# Nanobody substitutions against Cx9C motif-containing protein 4

The target was mitochondrial Cx9C motif-containing protein 4 from Helotiales, possibly a single domain of it.

Target sequence: MLKRQRIQACLGKNSYQESKCQAQIDALYECCNSFYARNGDEAKSVCCPQASLLRLKMKQRAEESSKR

Starting nanobody, numbered sequentially: QVQLVESGGGSVQAGGSLRLSCVASGDTSSIFEVGWFRQAPGKEREGVAALIVSDGSTYYADSVKGRFTVSLDNAKNTVYLQMNSLKPEDTALYYCAAAVRDSGIYGLESDFDYWGQGTQVTVSA

All structures were modelled, and every binding outcome is a computed prediction, not a measurement.

## p.Ile105Ser + p.Leu108Pro

Next to the baseline (the best design so far), this mutant was predicted to bind worse. In CDR3, Ile105 had packed against target Ile7, Ile25, Leu28 and Tyr29, and Leu108 against target Leu11 and Glu18. The mutant could not be placed reliably, perhaps because serine gave up hydrophobic contact or proline constrained the loop.

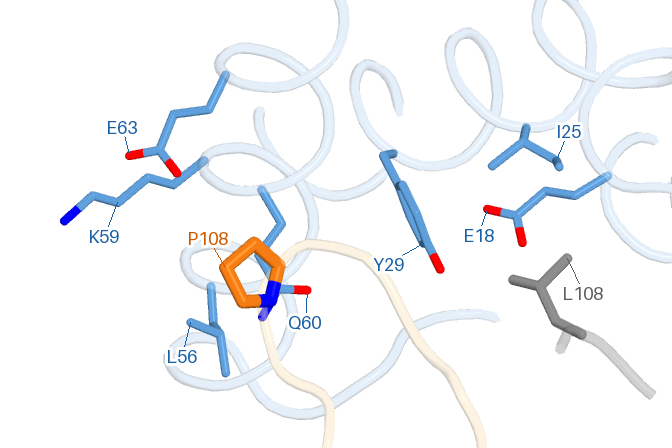
p.Leu108Pro overlaid on the baseline pose near target Glu18 and Ile25, with the old side chain gray, the new one orange and target residues blue. Here and below, any dashes link polar atoms that lie close in one sampled model; the text goes by what most predictions agree on, which may be fewer bonds.

## p.Arg101Glu + p.Gly104Met

Modelling indicated that this CDR3 pair greatly helped binding, and it became the baseline. Glu101 lay against target Leu53, as arginine had. Met104 kept glycine's backbone hydrogen bond to target Arg4 and added packing on the target loop of Val46, Cys47, Cys48 and Pro49. Tyr59 in CDR2 also gained contact with target Gln8. Methionine's flexible, nonpolar side chain plausibly suited that loop, though the charge reversal may have contributed.

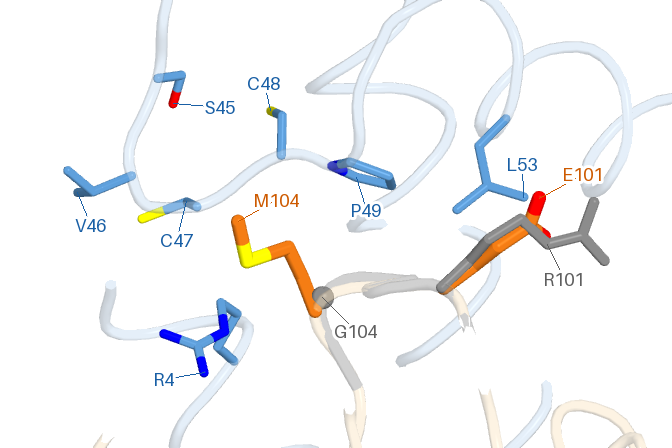
p.Arg101Glu + p.Gly104Met with target Arg4, Val46 to Pro49 and Leu53.

## p.Asp102Ala + p.Asp111Arg

Predicted binding placed this mutant far below the baseline. In CDR3, Asp102 had only grazed target Pro49 and Leu53, while Asp111 had formed a salt bridge with target Lys57. No dependable pose emerged. Arginine facing lysine would turn attraction into repulsion, making it the likelier cause.

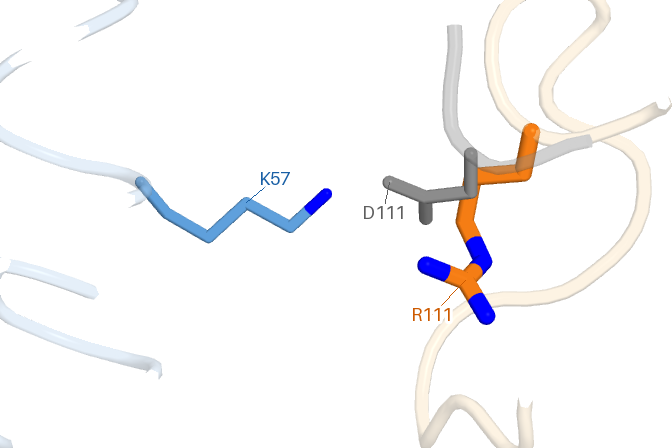
p.Asp111Arg with target Lys57.

## p.Ser103Thr + p.Ser110Asn

This CDR3 mutant was predicted to bind more tightly and became the baseline. Thr103 retained the backbone hydrogen bond to target Tyr29 and added packing on target Leu53 and Lys57, presumably through its extra methyl group. Asn110 lost serine's hydrogen bond to target Glu18, keeping only marginal contact. Elsewhere, framework Arg45 gained a backbone hydrogen bond to target Gln17, and binder Leu108 reached target Ile25.

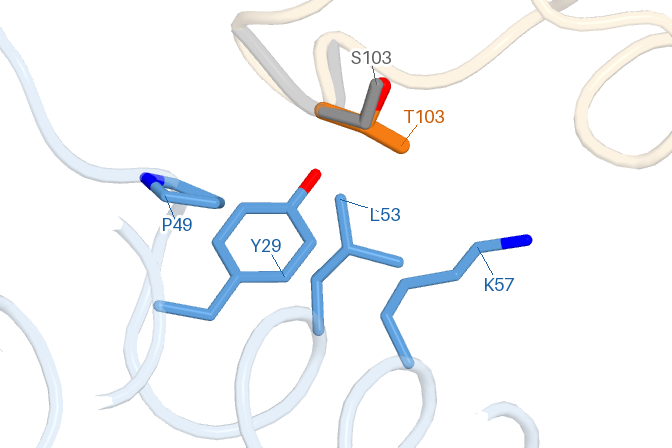
p.Ser103Thr with target Tyr29, Leu53 and Lys57.

## p.Thr103Ser + p.Met104Gly

Taken together, these reversions strongly disfavored binding in the model. The backbone hydrogen bonds to target Tyr29 and Arg4 survived, but packing on target Leu53, Lys57 and Cys47 to Pro49 disappeared. Binder Tyr106 gained contacts with target Arg4 and Gln8 without making up the loss. Since Glu101 and Asn110 remained, the result suggested that side-chain packing at 103 and 104 jointly mattered.

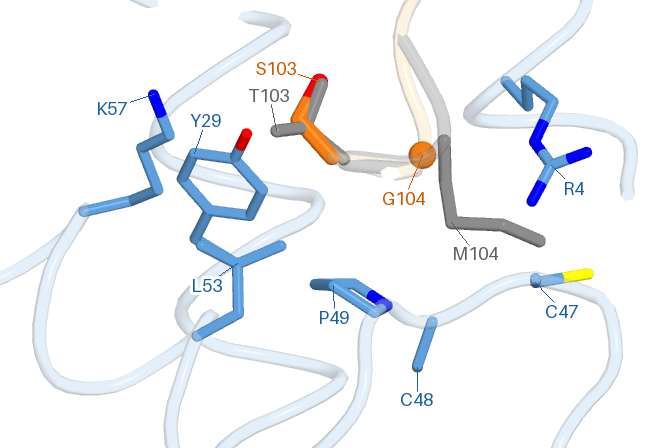
p.Thr103Ser + p.Met104Gly with target Arg4, Tyr29, Pro49 and Leu53.

## p.Leu108Ile + p.Asp111Asn

This mutant was expected to bind about as well as the baseline, which was retained. Ile108 still touched target Leu11 and Glu18 but no longer Ile25. Asn111 replaced the salt bridge to target Lys57 with a hydrogen bond, so a neutral polar partner seemed sufficient there.

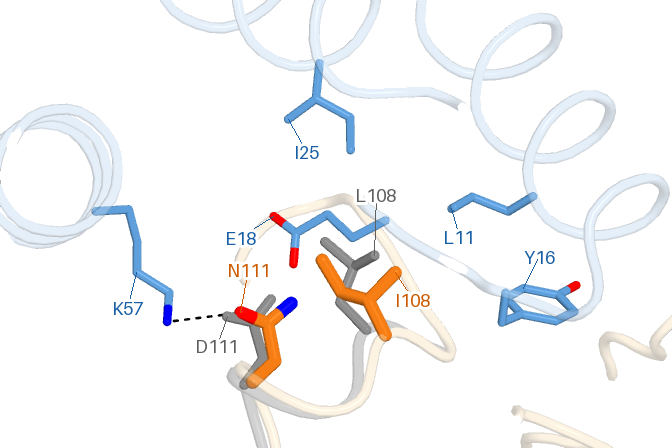
p.Leu108Ile + p.Asp111Asn with target Leu11, Glu18, Ile25 and Lys57.

## p.Thr103Ser + p.Met104Val

The calculation indicated that this pair badly hurt binding, and it gave no trustworthy pose. Serine again removed the methyl group near target Leu53 and Lys57. Short, branched valine may have lacked methionine's reach toward target Cys47 to Pro49.

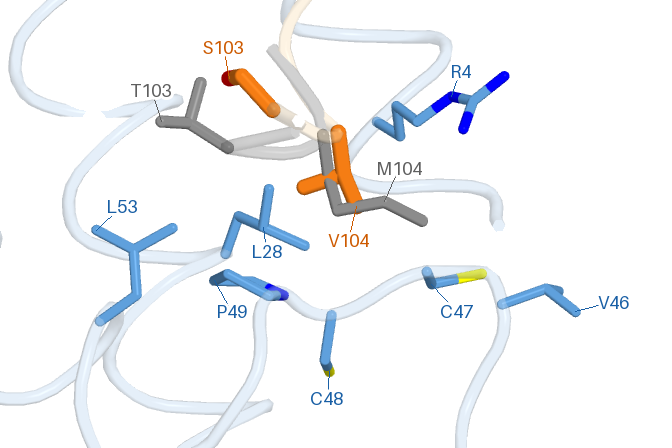
p.Thr103Ser + p.Met104Val with target Arg4, Val46 to Pro49 and Leu53.

## p.Ile105Ala + p.Leu108Arg

Modelled binding put this mutant well beneath the baseline, with its position on the target uncertain. Alanine probably left the patch around target Ile7, Ile25, Leu28 and Tyr29 underfilled. Arginine might have paired with target Glu18, but it also brought charge to a site bordered by target Leu11 and Ile25.

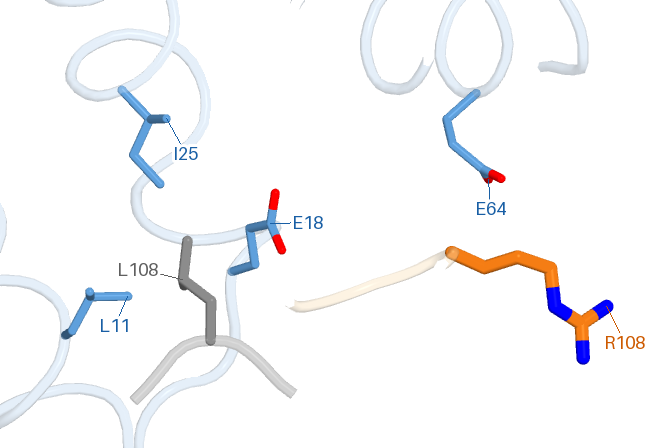
p.Leu108Arg overlaid on the baseline pose near target Leu11, Glu18 and Ile25.

## p.Tyr59Trp + p.Thr103Ala

This mutant was predicted to bind much less tightly and had no settled pose. Tryptophan may have been too large where binder Tyr59 met target Gln8. Alanine could in principle keep the backbone bond to target Tyr29, but offered less surface to target Leu53 and Lys57.

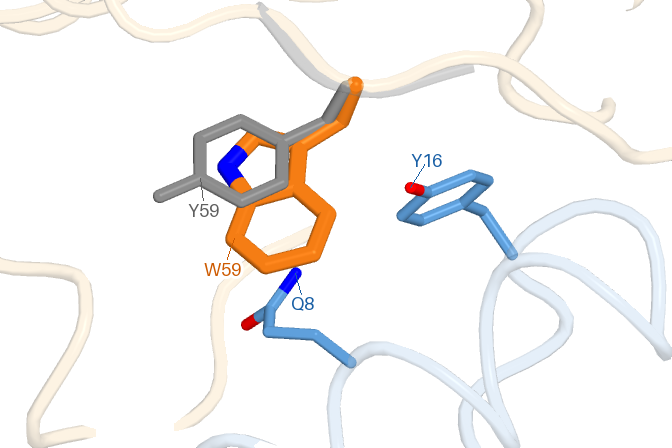
p.Tyr59Trp overlaid on the baseline pose near target Gln8 and Tyr16.

## p.Tyr59His + p.Ile105Thr

As a pair, these substitutions appeared highly unfavorable in the model, which found no convincing placement. Histidine offered target Gln8 a smaller ring. Threonine kept isoleucine's branching but brought a hydroxyl to the nonpolar patch around target Ile7 and Leu28, a likely cost.

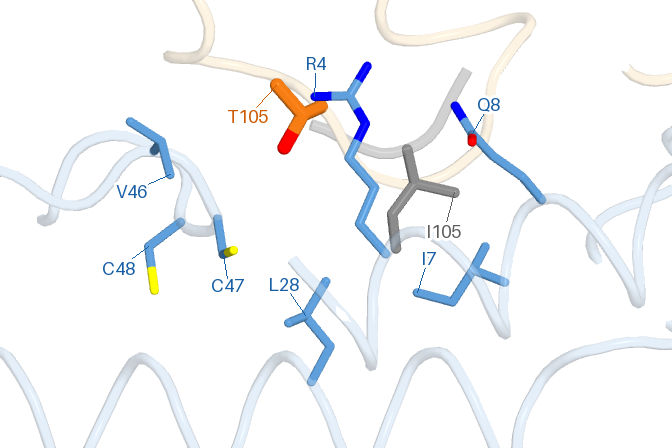
p.Ile105Thr with target Ile7, Gln8 and Leu28.

## p.Ile105Asn + p.Leu108Met

Against the baseline, this mutant was computed to bind far worse, without a reliable pose. Methionine preserved hydrophobic character near target Leu11 and Ile25. Asparagine seemed more suspect, since burying an amide against target Ile7 and Leu28 would trade its hydrogen bonds with water for little.

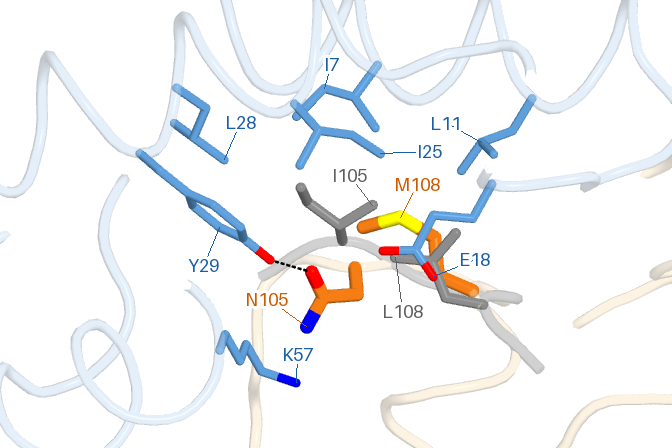
p.Ile105Asn + p.Leu108Met with target Ile7, Leu11, Ile25 and Leu28.

## p.Leu108Tyr + p.Glu109Ala

This CDR3 pair helped predicted binding and became the baseline. Tyr108 gave up leucine's contact with target Leu11, still packed on target Glu18 and Ile25, and hydrogen-bonded to target Gln22 and the Glu18 backbone. Glu109 had made no lasting contact, whereas Ala109 rested against target Glu18, possibly relieving repulsion between the acids.

Framework Glu44 also engaged target Gln17, Glu18 and Ser19. These gains apparently outweighed the lost contacts of binder Arg45, Ala61 and Thr103 with target Gln17, Tyr16 and Leu53, respectively.

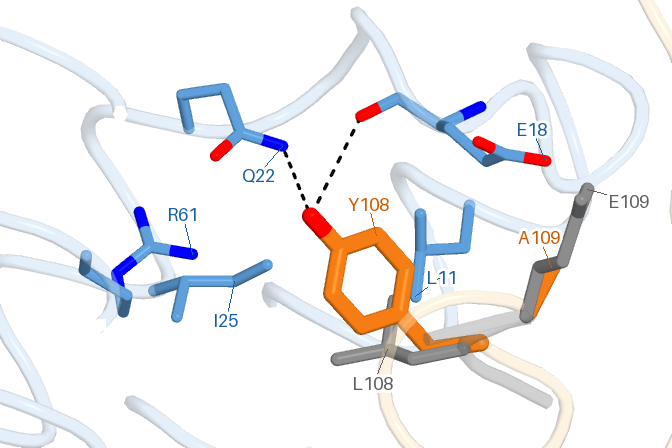
p.Leu108Tyr + p.Glu109Ala with target Leu11, Glu18, Gln22 and Ile25.

## p.Ile105Trp + p.Asp111Tyr

The prediction ranked this mutant far below the baseline and left its pose unresolved. Tryptophan may have overfilled the space among target Ile7, Ile25 and Tyr29, while tyrosine removed the salt bridge to target Lys57 and added bulk.

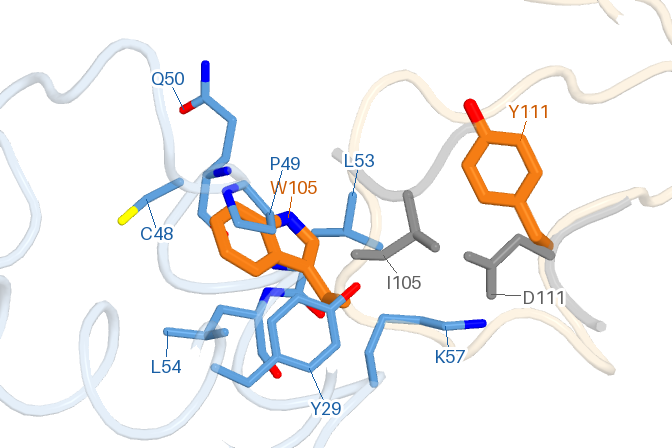
p.Ile105Trp + p.Asp111Tyr overlaid on the baseline pose near target Tyr29, Leu53 and Lys57.

## p.Ile105Phe + p.Ala109Pro

This mutant was expected to bind far more weakly, and could not be positioned with confidence. Phenylalanine was hydrophobic, but its flat ring may not have fitted between target Ile7, Ile25 and Tyr29. Proline could equally have distorted the binder loop beside target Glu18.

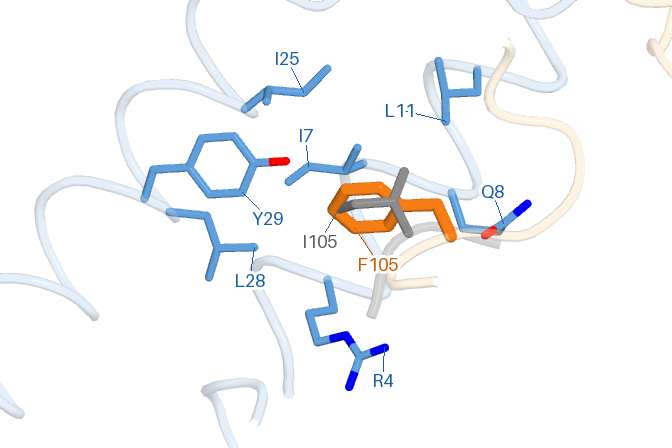
p.Ile105Phe with target Ile7, Ile25, Leu28 and Tyr29.

## p.Thr103Val + p.Tyr108Arg

In combination, these substitutions sharply disfavored modelled binding and yielded no firm pose. Valine matched threonine's shape near target Tyr29 and Lys57 but lacked its hydroxyl. Arginine removed the phenol group that had served target Glu18, Gln22 and Ile25, arguably the larger disturbance.

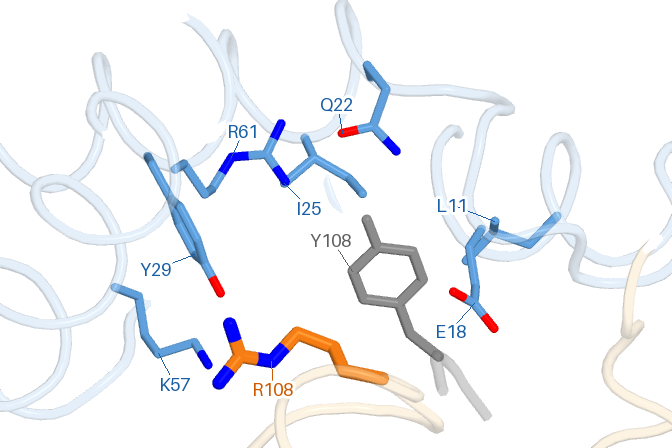
p.Tyr108Arg overlaid on the baseline pose near target Glu18, Gln22 and Ile25.

## p.Ile105Gln + p.Tyr108Phe

Beside the baseline, this mutant was predicted to bind much worse, and its placement was unreliable. Glutamine brought polarity to target Ile7 and Ile25. Phenylalanine lacked the hydroxyl that had presumably bonded to target Glu18 and Gln22, although the earlier leucine and isoleucine at 108 had managed without one.

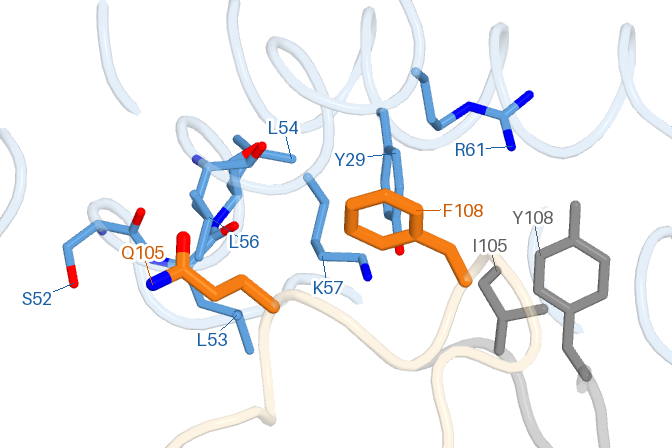
p.Ile105Gln + p.Tyr108Phe overlaid on the baseline pose near target Tyr29, Leu53 and Lys57.

## p.Ile105Lys + p.Asn110Asp

Computation indicated that this pair severely hurt binding, leaving no credible pose. Lysine would have put a charge against target Ile7 and Ile25, and aspartate an acid beside target Glu18, where binder Asn110 had packed. Either could explain the loss.

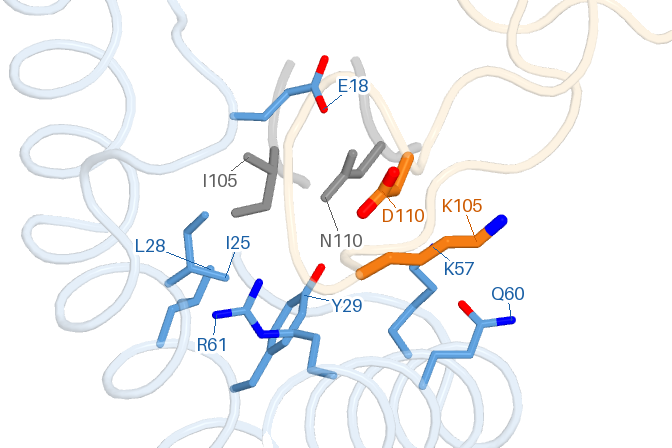
p.Ile105Lys + p.Asn110Asp overlaid on the baseline pose near target Glu18, Ile25 and Tyr29.

## p.Met104Trp + p.Tyr106Ile

Predicted binding placed this mutant far under the baseline, with no well-defined pose. Rigid tryptophan may have failed to follow target Val46 to Pro49 as methionine had. In CDR3, Tyr106 had packed on target Arg4 and made a backbone hydrogen bond to target Gln8, and isoleucine removed its aromatic face.

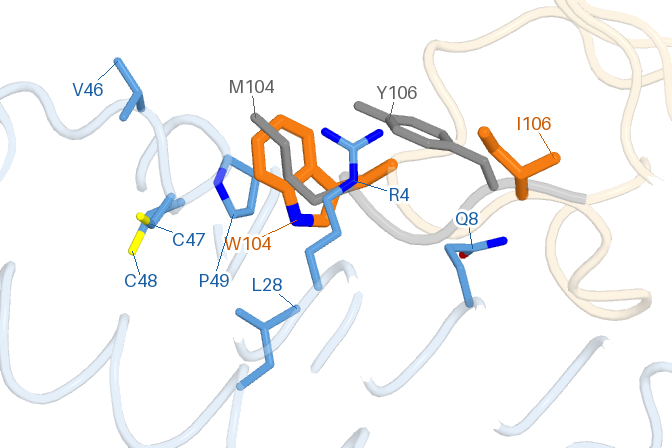
p.Met104Trp + p.Tyr106Ile with target Arg4, Gln8 and Val46 to Pro49.

## Final design

The best design carried p.Arg101Glu + p.Ser103Thr + p.Gly104Met + p.Leu108Tyr + p.Glu109Ala + p.Ser110Asn. It was predicted to bind far better than the starting nanobody, with a confidently modelled interface.

Final sequence: QVQLVESGGGSVQAGGSLRLSCVASGDTSSIFEVGWFRQAPGKEREGVAALIVSDGSTYYADSVKGRFTVSLDNAKNTVYLQMNSLKPEDTALYYCAAAVEDTMIYGYANDFDYWGQGTQVTVSA

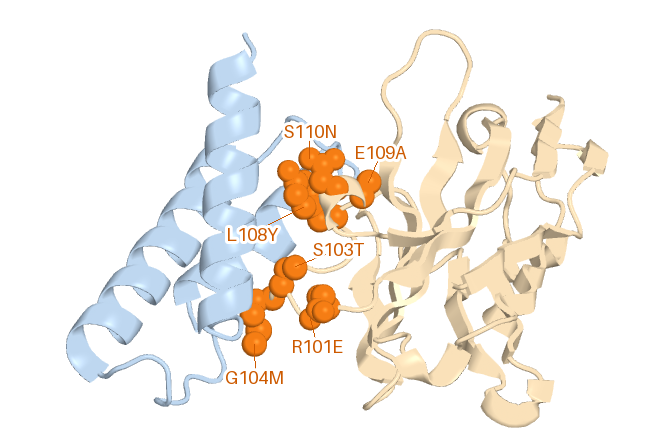
The final complex, with the target pale blue, the binder pale orange and side chains that differ from the start as orange spheres.

## What this target wants from a binder

Because substitutions came in pairs, these preferences are inferences. The predictions favored a CDR3 with isoleucine at 105 against target Ile7, Ile25 and Tyr29, flanked by long, flexible Met104 on target Val46 to Pro49 and aromatic Tyr106 on target Arg4. Compact Thr103 suited target Tyr29 and Lys57, with Glu101 beside target Leu53. Position 108 accepted aliphatic side chains but did best as tyrosine, paired with Ala109, near target Glu18 and Gln22. Aspartate or asparagine at 111 served target Lys57. Outside CDR3, binder Tyr59 met target Gln8, while framework residues 44 to 47 and Asp62 held the target stretch from Gly12 to Ser19.

The predictions argued against replacing Ile105, since every smaller, polar, charged or aromatic alternative appeared in a poorer mutant. They also discouraged shrinking 103 and 104, tryptophan at 104, arginine at 108 or 111, proline at 108 or 109, and acids at 109 or 110 beside target Glu18.